The hard part of this site is that it asks for two kinds of chemistry at once. One side is greasy, built from isoleucine, leucine and phenylalanine side chains that a binder has to cover snugly. The other is polar, with asparagines, a lysine and a pair of acidic residues, where an unpaired charge or a badly placed bulky group can be costly. A binder has to serve both without spoiling either.

The target was ketosteroid isomerase from Cellvibrionales, an enzyme family that shifts a double bond within steroids. The binder was a nanobody, numbered straight along the chain shown rather than by an antibody scheme. Structures and outcomes alike were computed, not measured: a structure prediction model judged how convincing each interface looked, and that judgement stands in for binding throughout.

Target: MSISVLENAKPHPARTASMKSIQAVESKDRESWLSMWHPDGIIEDPVGVSPLNPEGDGHQGIEKITAFYDNVIANSNTHFHIRESFACGNECANVGTITGKTEDGSVTRCELVMVYKVDDDGKVLSLRAFWEFDELINDIF

Starting nanobody: DVQLQASGGGSVQAGGSLRLSCVASQNLSSFLYVGWYRQVPGSQRERVALIFLTYIKYAGSVEGRFTISRDNAKNSIYLQMNNLKPEDSAVYYCRAVRGRSYWGQGTQVTVSS

Modelled complex:
């Protein structure tokens, strides 16, 4: 699918981390994906209070990040299409669409912004995903 | 490779209740979302209820009367159906999704007036 926007953009550590994350998710490469994370990292997906995270505190630390992979990523058939990418400081914001397919040919779509933040070694400190819960639910039901 | 076994259907009078069960042959917690659907012969299968991770959604026609739940320890999905109406008569199918859809064989619900 399409990460050519990321490949053709100016190199940046957070953009590179986002590219590697996308590739690991699409190929279901659990070990590569988990190895990218700082042990104190956090996933917020979606950001803030939502039906999926009523406390709004995200998935903090490697134990919860591993559970996120095993419960969400591993159980999905997810593909990414990135239309725009903006790198600033130690962060990169990617704008795009996540699609999911089932064997009956159904396609789900989630429009979002994903922001990756990395440390000096390129380990991911946070992933903040901005998407609207009700829009996804209306699409998958 | 994954089997879903639906049960609990039957005949009841309008206003009555039924509880449907669906037992999965594998760890239910590994499924991205689960749900119940229903179909009247000759019609398209329609949505009844969905659990997506921790979130629950119902079709408007059953909201307030039906309750979907899951019990991961028993690998089971349930549909508690209260205040049943004749228009609820259908074959009810459970669905579990993990990279693909798995469907139960269906269980008949018949509500007489």
């Amino acid at each position: 699918m399409s990460i050519s926007v990321l490949e053709n953009a100016k190199p940046h550590p957070a953009r590179t981390a986002s590219m590697k994350s996308i590739q690991a998710v699409e190929s279901k490469d659990r070990e590569s994906w988990l190895s990218m994370w700082h042990p104190d990292g956090i996933i917020e997906d979606p950001v803030g209070v939502s039906p999926l995270n009523p406390e709004g505190d995200g998935h903090q630390g490697i134990e919860k990040i591993t559970a996120f992979y095993d419960n969400v990523i591993a159980n999905s058939n997810t593909h990414f299409h990135i239309r725009e990418s903006f790198a600033c400081g130690n962060e990169c914001a990617n704008v795009g669409t996540i699609t999911g397919k089932t064997e009956d040919g159904s396609v789900t779509r989630c429009e979002l912004v994903m922001v990756y933040k990395v440390d000096d070694d390129g380990k991911v400190l946070s992933l903040r995903a901005f998407w609207e819960f009700d829009e996804l639910i209306n699409d998958i039901f | 490779d994954v089997q879903l076994q639906a049960s609990g259907g039957g005949s009841v009078q309008a206003g009555g209740s039924l509880r449907l069960s669906c037992v999965a042959s594998q760890n239910l917690s590994s499924f991205l979302y689960v749900g119940w659907y229903r179909q009247v012969p000759g019609s398209q299968r329609e949505r009844v209820a969905l659990i997506f991770l921790t979130y629950i959604k119902y079709a408007g026609s059953v909201e307030g009367r039906f309750t979907i739940s899951r019990d991961n320890a028993k690998n089971s999905i349930y549909l508690q159906m209260n205040n049943l109406k004749p228009e609820d008569s259908a074959v009810y199918y459970c669905r579990a999704v993990r990279g693909r859809s798995y469907w139960g064989q269906g269980t008949q619900v018949t509500v007489s007036s």

In the starting model, the binder's CDR2 covered the greasy side. L50, F52, Y55 and K57 lay against various members of the target's F133, L136, I137, I140 and F141, while L53 reached L52 and V72. Y33 in CDR1 rested on I140, framework R47 met F141, and R100 in CDR3 lay along E103. This design was the first reference.

## L50→Y + G99→L

L50, in CDR2, packed against the target's I140 and F141. G99, in CDR3, made only light contact with N75, K101, T102 and E103. The variant was predicted to bind much more weakly, so the reference stood. The model gave no dependable placement for either new side chain. Leucine at 99 adds greasy bulk where glycine had no side chain, which may have disturbed a close fit, but the pair can't be separated.

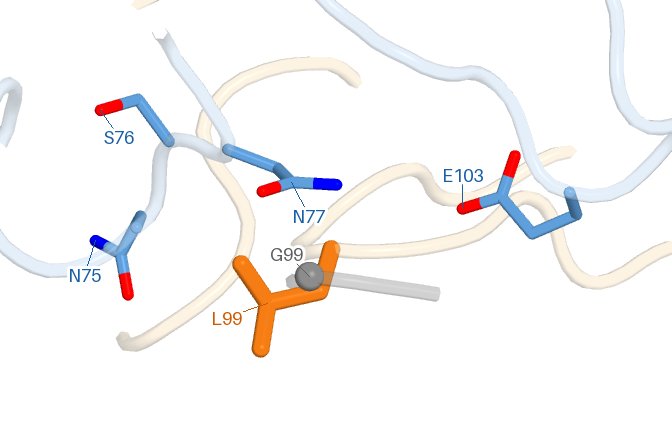
The G99→L substitution near target residues N75, S76, N77 and E103, with the old side chain gray, the new one orange and the target's residues blue. Here and below, any dashes link polar atoms that lie close in one sampled model; the discussion ignores those that don't recur across predictions.

## F52→L + R100→Y + S101→R

F52 sat in the middle of CDR2's greasy contact, against L52, L136, I137 and I140. In CDR3, R100 lay along E103, and S101 lightly touched T102 and D104. Predicted binding was weaker, and the reference was kept. None of the three new residues could be placed reliably. Leucine offers less surface than phenylalanine for that nonpolar cluster, a plausible part of the loss.

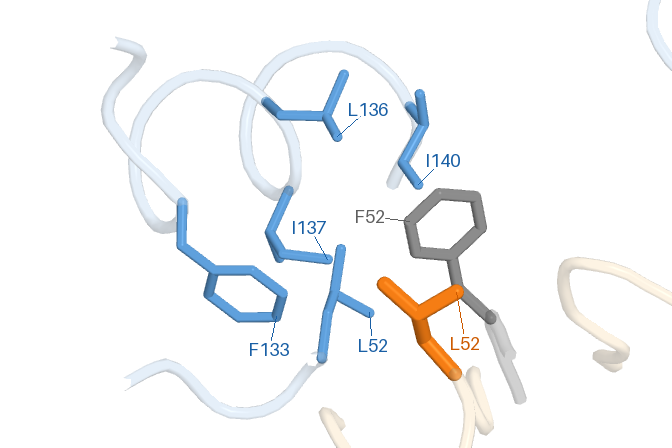
The F52→L substitution beside target residues L52, F133, L136, I137 and I140.

## L32→N + K57→W

L32, in CDR1, brushed V72 and N75. K57, in CDR2, lay across I137 and F141. With both replaced, predicted binding was much weaker and the reference didn't change. The new contacts couldn't be read with confidence. Asparagine puts a polar group where leucine had faced V72, which may have hurt; the share due to tryptophan is unknown.

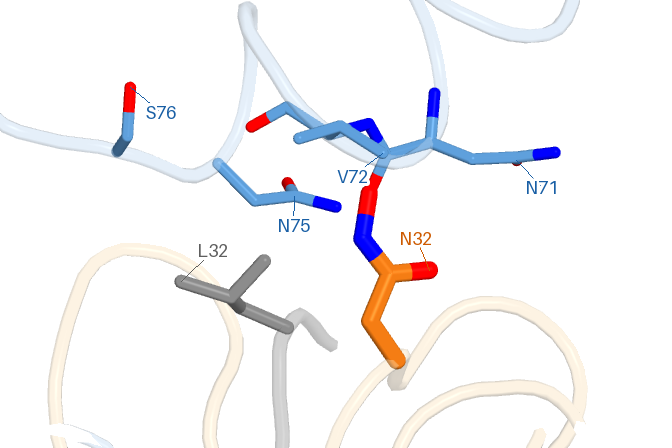
The L32→N substitution near target residues N71, V72, N75 and S76.

## V34→I + R98→N

V34, in CDR1, had no steady contact with the target, and R98, in CDR3, only grazed N75. This variant was predicted to bind more tightly. Both substitutions were carried forward into a new reference. I34 still touched nothing steadily, N98 lightly met N75 and S76, and the unchanged L32 now packed on V72. Such small shifts don't really explain the gain, and neither substitution can claim it alone.

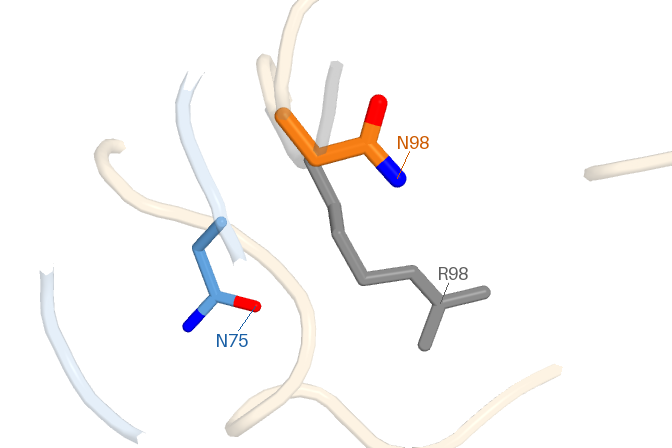
The R98→N substitution beside target residue N75.

## F31→Q + L32→N + L50→M

F31 lightly touched N75, its CDR1 neighbor L32 packed on V72 and N75, and L50 covered I140 and F141. The result was much weaker predicted binding, leaving the reference in place. The variant's own contacts were too uncertain to interpret. Two nonpolar CDR1 side chains had become polar, which probably weakened that edge, though methionine at 50 may have contributed.

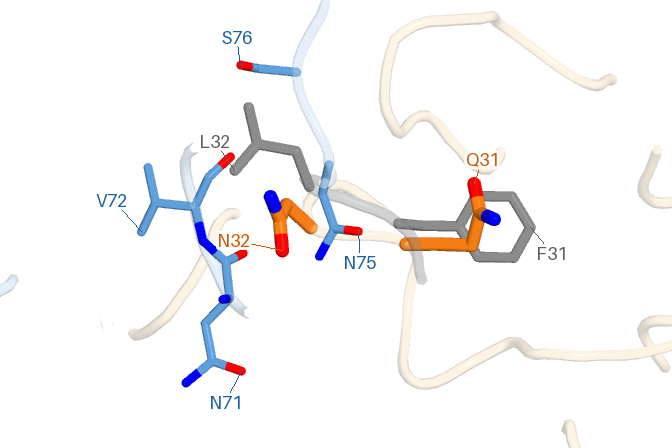
The L32→N and F31→Q substitutions laid onto the earlier design's pose, near target residues N71, V72, N75 and S76.

## L53→V + Y55→F + V97→A

L53 packed on L52 and V72, and Y55 on P51, F133 and I137, both from CDR2. V97, in CDR3, made slight contact with N75 and T102. The variant was predicted to bind much more weakly; the reference carried on unchanged. No new contact could be trusted. Valine and alanine are smaller than the residues they replaced, so lost nonpolar surface is a reasonable suspect. Losing tyrosine's hydroxyl is another difference, not tested alone.

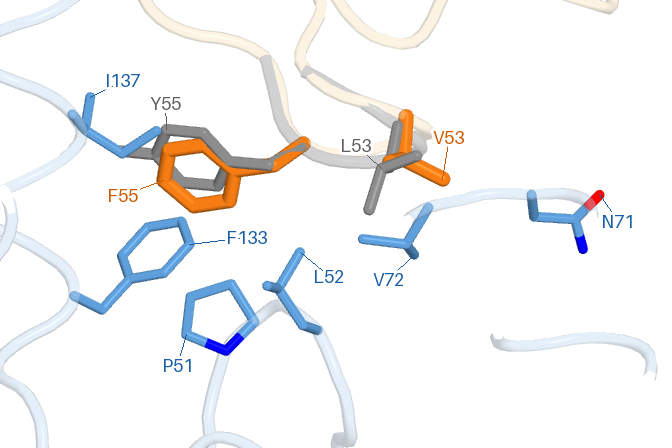
The Y55→F and L53→V substitutions laid onto the earlier design's pose, near target residues P51, L52, N71, V72, F133 and I137.

## N98→R + G99→K

Both residues sat in CDR3. N98 lightly touched N75 and S76, while G99 ran close to N75, S76, N77, K101, T102 and E103. Predicted binding came out weaker, and the reference was retained. Here the model did show contacts: R98 touched N75 and T102, and K99 still lay near K101. T54's side chain gained an H-bond to the backbone of P51, but S29's backbone lost its H-bond to N75, L32 left N75 and L53 left V72. Adding two positive charges close to the target's own lysine is a likely handicap.

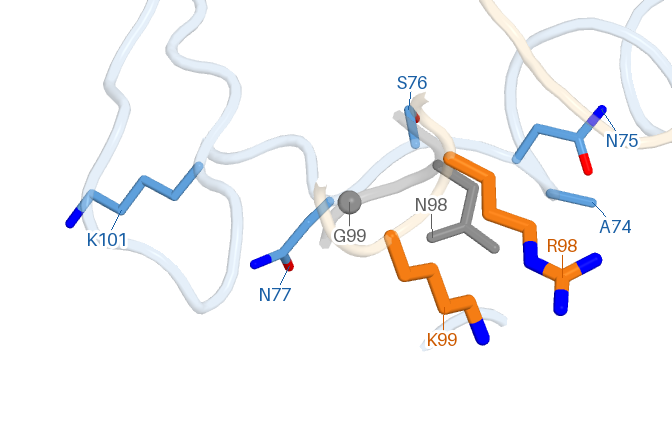
The G99→K and N98→R substitutions near target residues A74, N75, S76, N77 and K101.

## L32→A + Y33→F + G99→Y

L32 packed on V72 and N75, Y33 on I140, and G99 lightly contacted the polar stretch from N75 to N77 plus K101, T102 and E103. Much weaker binding was predicted for this variant, so nothing was carried forward. Its side chains had no reliable modelled positions. Alanine leaves less surface to cover V72, and tyrosine is a large addition at a glycine; either could have mattered.

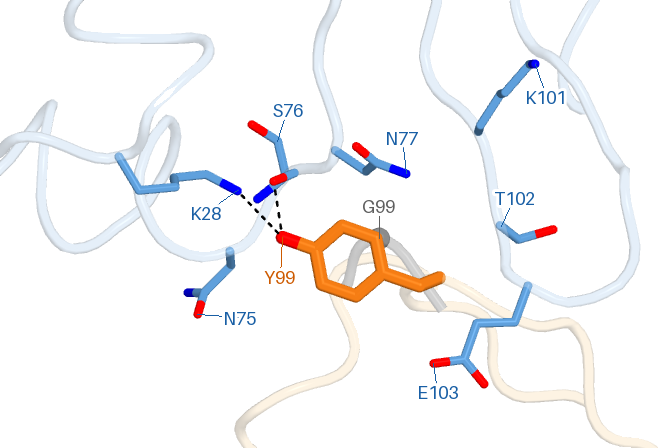
The G99→Y substitution near target residues K28, N75, S76, N77, K101, T102 and E103.

## K57→Q + N98→R

K57 packed on I137 and F141, and N98 lightly touched N75 and S76. The variant was predicted to bind much more weakly, and the reference remained. Neither replacement had a dependable pose. Glutamine, like the tryptophan tried earlier, lacks lysine's positive charge. That may be a shared cost, but each was tested alongside another change.

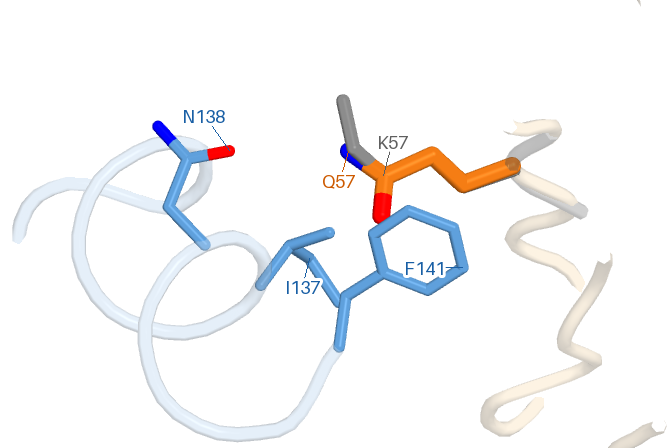
The K57→Q substitution laid onto the earlier design's pose, near target residues I137, N138 and F141.

## S30→I + R95→Y

S30, in CDR1, grazed N75. R95, at the base of CDR3, made light contact with T102, D104, S106 and I140. Predicted binding was much weaker, and the reference held. The new contacts were unclear. Tyrosine can't supply the positive charge that arginine offers beside acidic D104, a probable loss, while isoleucine's effect near N75 is unresolved.

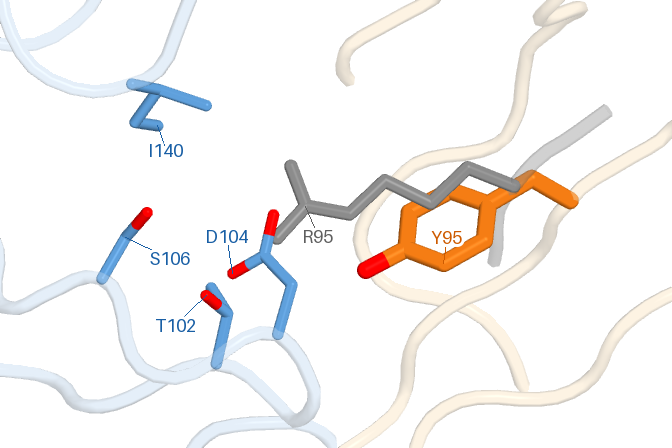
The R95→Y substitution near target residues T102, D104, S106 and I140.

## Y33→H + N98→R

Y33 packed on I140 from CDR1, and N98 lightly touched N75 and S76 from CDR3. The pair gave weaker predicted binding and wasn't adopted. Neither new side chain was placed with confidence. Arginine brought back a positive charge beside polar residues with no acid among N98's contacts, which may have been unhelpful; histidine's part can't be judged from this variant.

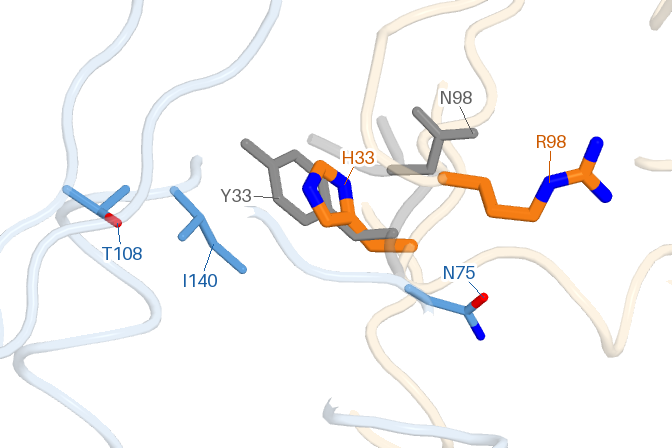
The N98→R and Y33→H substitutions near target residues N75, T108 and I140.

## F31→S + S101→R

F31 lightly touched N75. S101 packed on T102 and made an H-bond to D104. This variant was predicted to bind much more weakly, and the reference stayed put. Its contacts couldn't be resolved. Arginine's charge would seem to suit D104, so its much greater size may be the problem where serine already fitted. The loss of phenylalanine at 31 could also have counted.

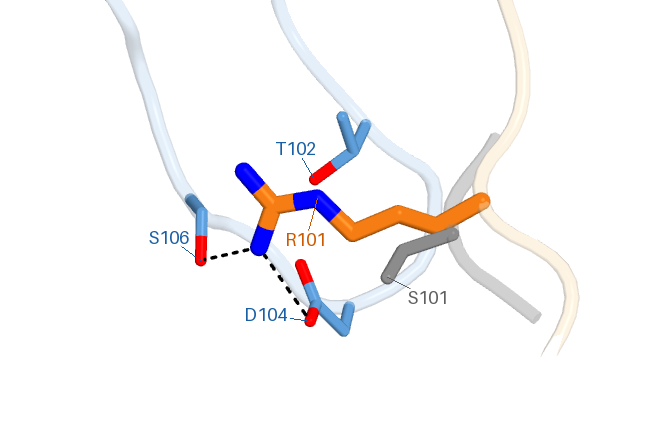
The S101→R substitution near target residues T102, D104 and S106.

## S29→T + L53→F

S29, in CDR1, made a backbone H-bond to N75. L53 packed on L52 and V72. Predicted binding was stronger, and both substitutions entered the new reference. T29 kept the backbone H-bond, while F53 covered N71 as well as L52 and V72. F52 also gained F133, and T54's side chain made an H-bond to the backbone of P51, although R47 lost one to the backbone of N138. Phenylalanine's larger nonpolar surface probably helped, though S29→T wasn't tested separately.

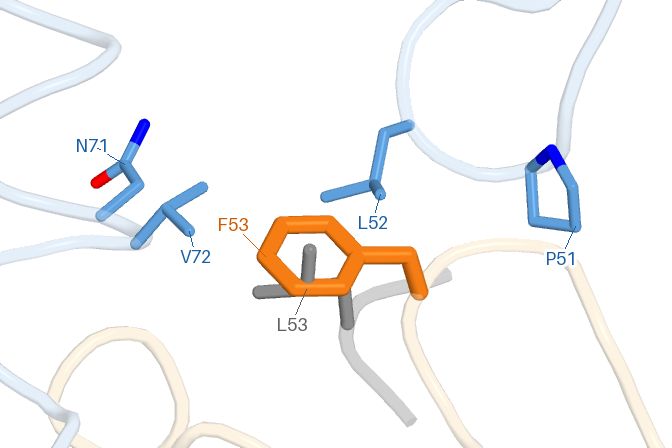
The L53→F substitution near target residues P51, L52, N71 and V72.

## Y33→W + F52→V + Y55→W

Y33 packed on I140; F52 on L52, F133, L136, I137 and I140; and Y55 on P51, F133 and I137. Replacing all three gave much weaker predicted binding, and the reference was unchanged. No reliable new contacts emerged. Valine, like leucine before it, is smaller than phenylalanine at 52 and probably covers less of the greasy cluster. The two tryptophans can't be assessed individually.

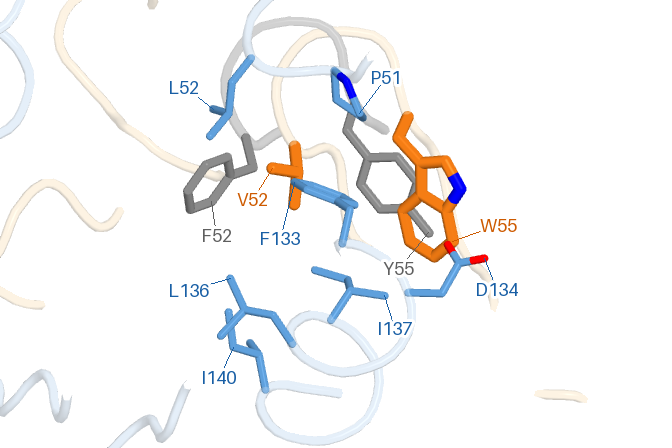
The F52→V and Y55→W substitutions near target residues P51, L52, F133, D134, L136, I137 and I140.

## Y33→H + T54→D + A59→W

Y33 packed on I140, T54's side chain held an H-bond to the backbone of P51, and A59, late in CDR2, grazed F141. The variant was predicted to bind more tightly, and all three substitutions were carried forward. H33 still packed on I140, D54 had no steady contact, and W59 lightly touched I137 and I140. Framework Y37 now packed on F141 and made an H-bond to its backbone. R47's H-bond moved from the backbone of F141 to that of N138, L50 left F141, and T29 lost its backbone H-bond. Tryptophan's broad nonpolar surface suits the isoleucines, but the gain belongs to the set.

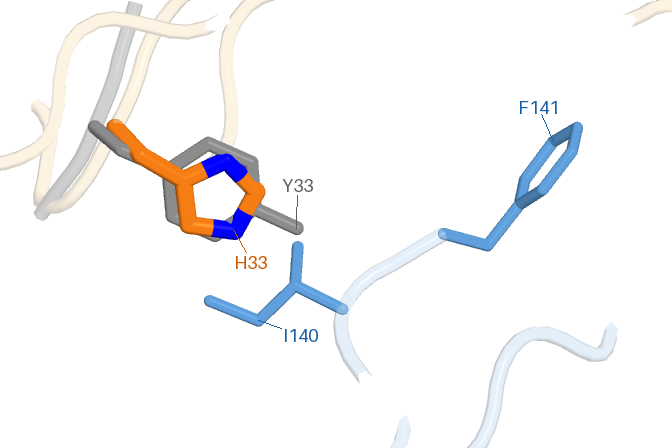
The Y33→H substitution near target residues I140 and F141.

## L32→F + L50→I

L32 lightly touched N71, V72, N75 and S76, and L50 packed on I137 and I140. Predicted binding was much weaker, so the reference survived intact. F32 found no steady contact, I50 kept I137 but lost I140, and F53 no longer packed on N71. Isoleucine's different shape may fit the isoleucine pair less well, though F32 could equally have caused trouble.

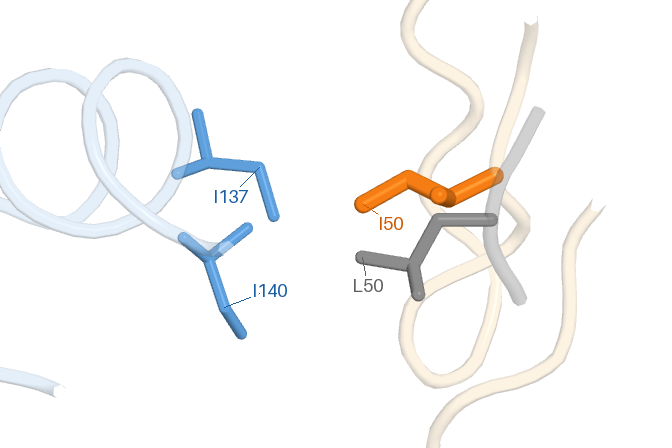
The L50→I substitution near target residues I137 and I140.

## The best design and what this target wants

The overall best was the reference set by Y33→H + T54→D + A59→W, which also carried V34→I, R98→N, S29→T and L53→F. It was predicted to bind far more tightly than the starting nanobody.

Final nanobody: DVQLQASGGGSVQAGGSLRLSCVASQNLTSFLHIGWYRQVPGSQRERVALIFFDYIKYWGSVEGRFTISRDNAKNSIYLQMNNLKPEDSAVYYCRAVNGRSYWGQGTQVTVSS

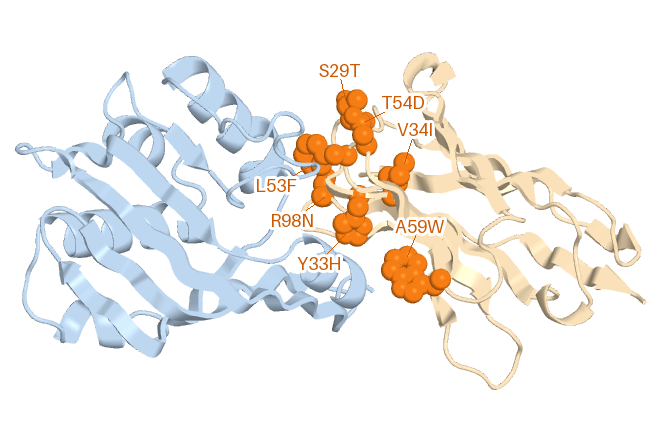
The whole final complex, with the target pale blue, the binder pale orange and the side chains that differ from the start shown as orange spheres.

The predictions favor a greasy CDR2 surface over the target's L52, F133, I137 and I140. Binder position 52 seems to want phenylalanine: leucine and valine both appeared in weaker variants. Position 53 favored phenylalanine over leucine, and valine fared badly, always in combination. Keeping L50, Y55 and K57 is the safer choice, since every variant that changed them lost. H33 is compatible with the best interface, despite failing alongside N98→R, and W59 is promising but untested alone.

CDR3 needs polar, well-matched groups. In the final model R95 and R100 formed salt bridges with D104 and E103, and S101 made an H-bond to D104. G99 paired backbone to backbone with N75, and leucine, lysine and tyrosine there all accompanied losses. Framework Y37, R47 and W103 added support around F141 and D104.

What to avoid, on this evidence, is arginine at 98 or 101, bulk at 99, polar residues at 31, and any of the replacements tried for L32 (asparagine, alanine or phenylalanine). Most of these came bundled with other changes, so they are cautions, not proven rules.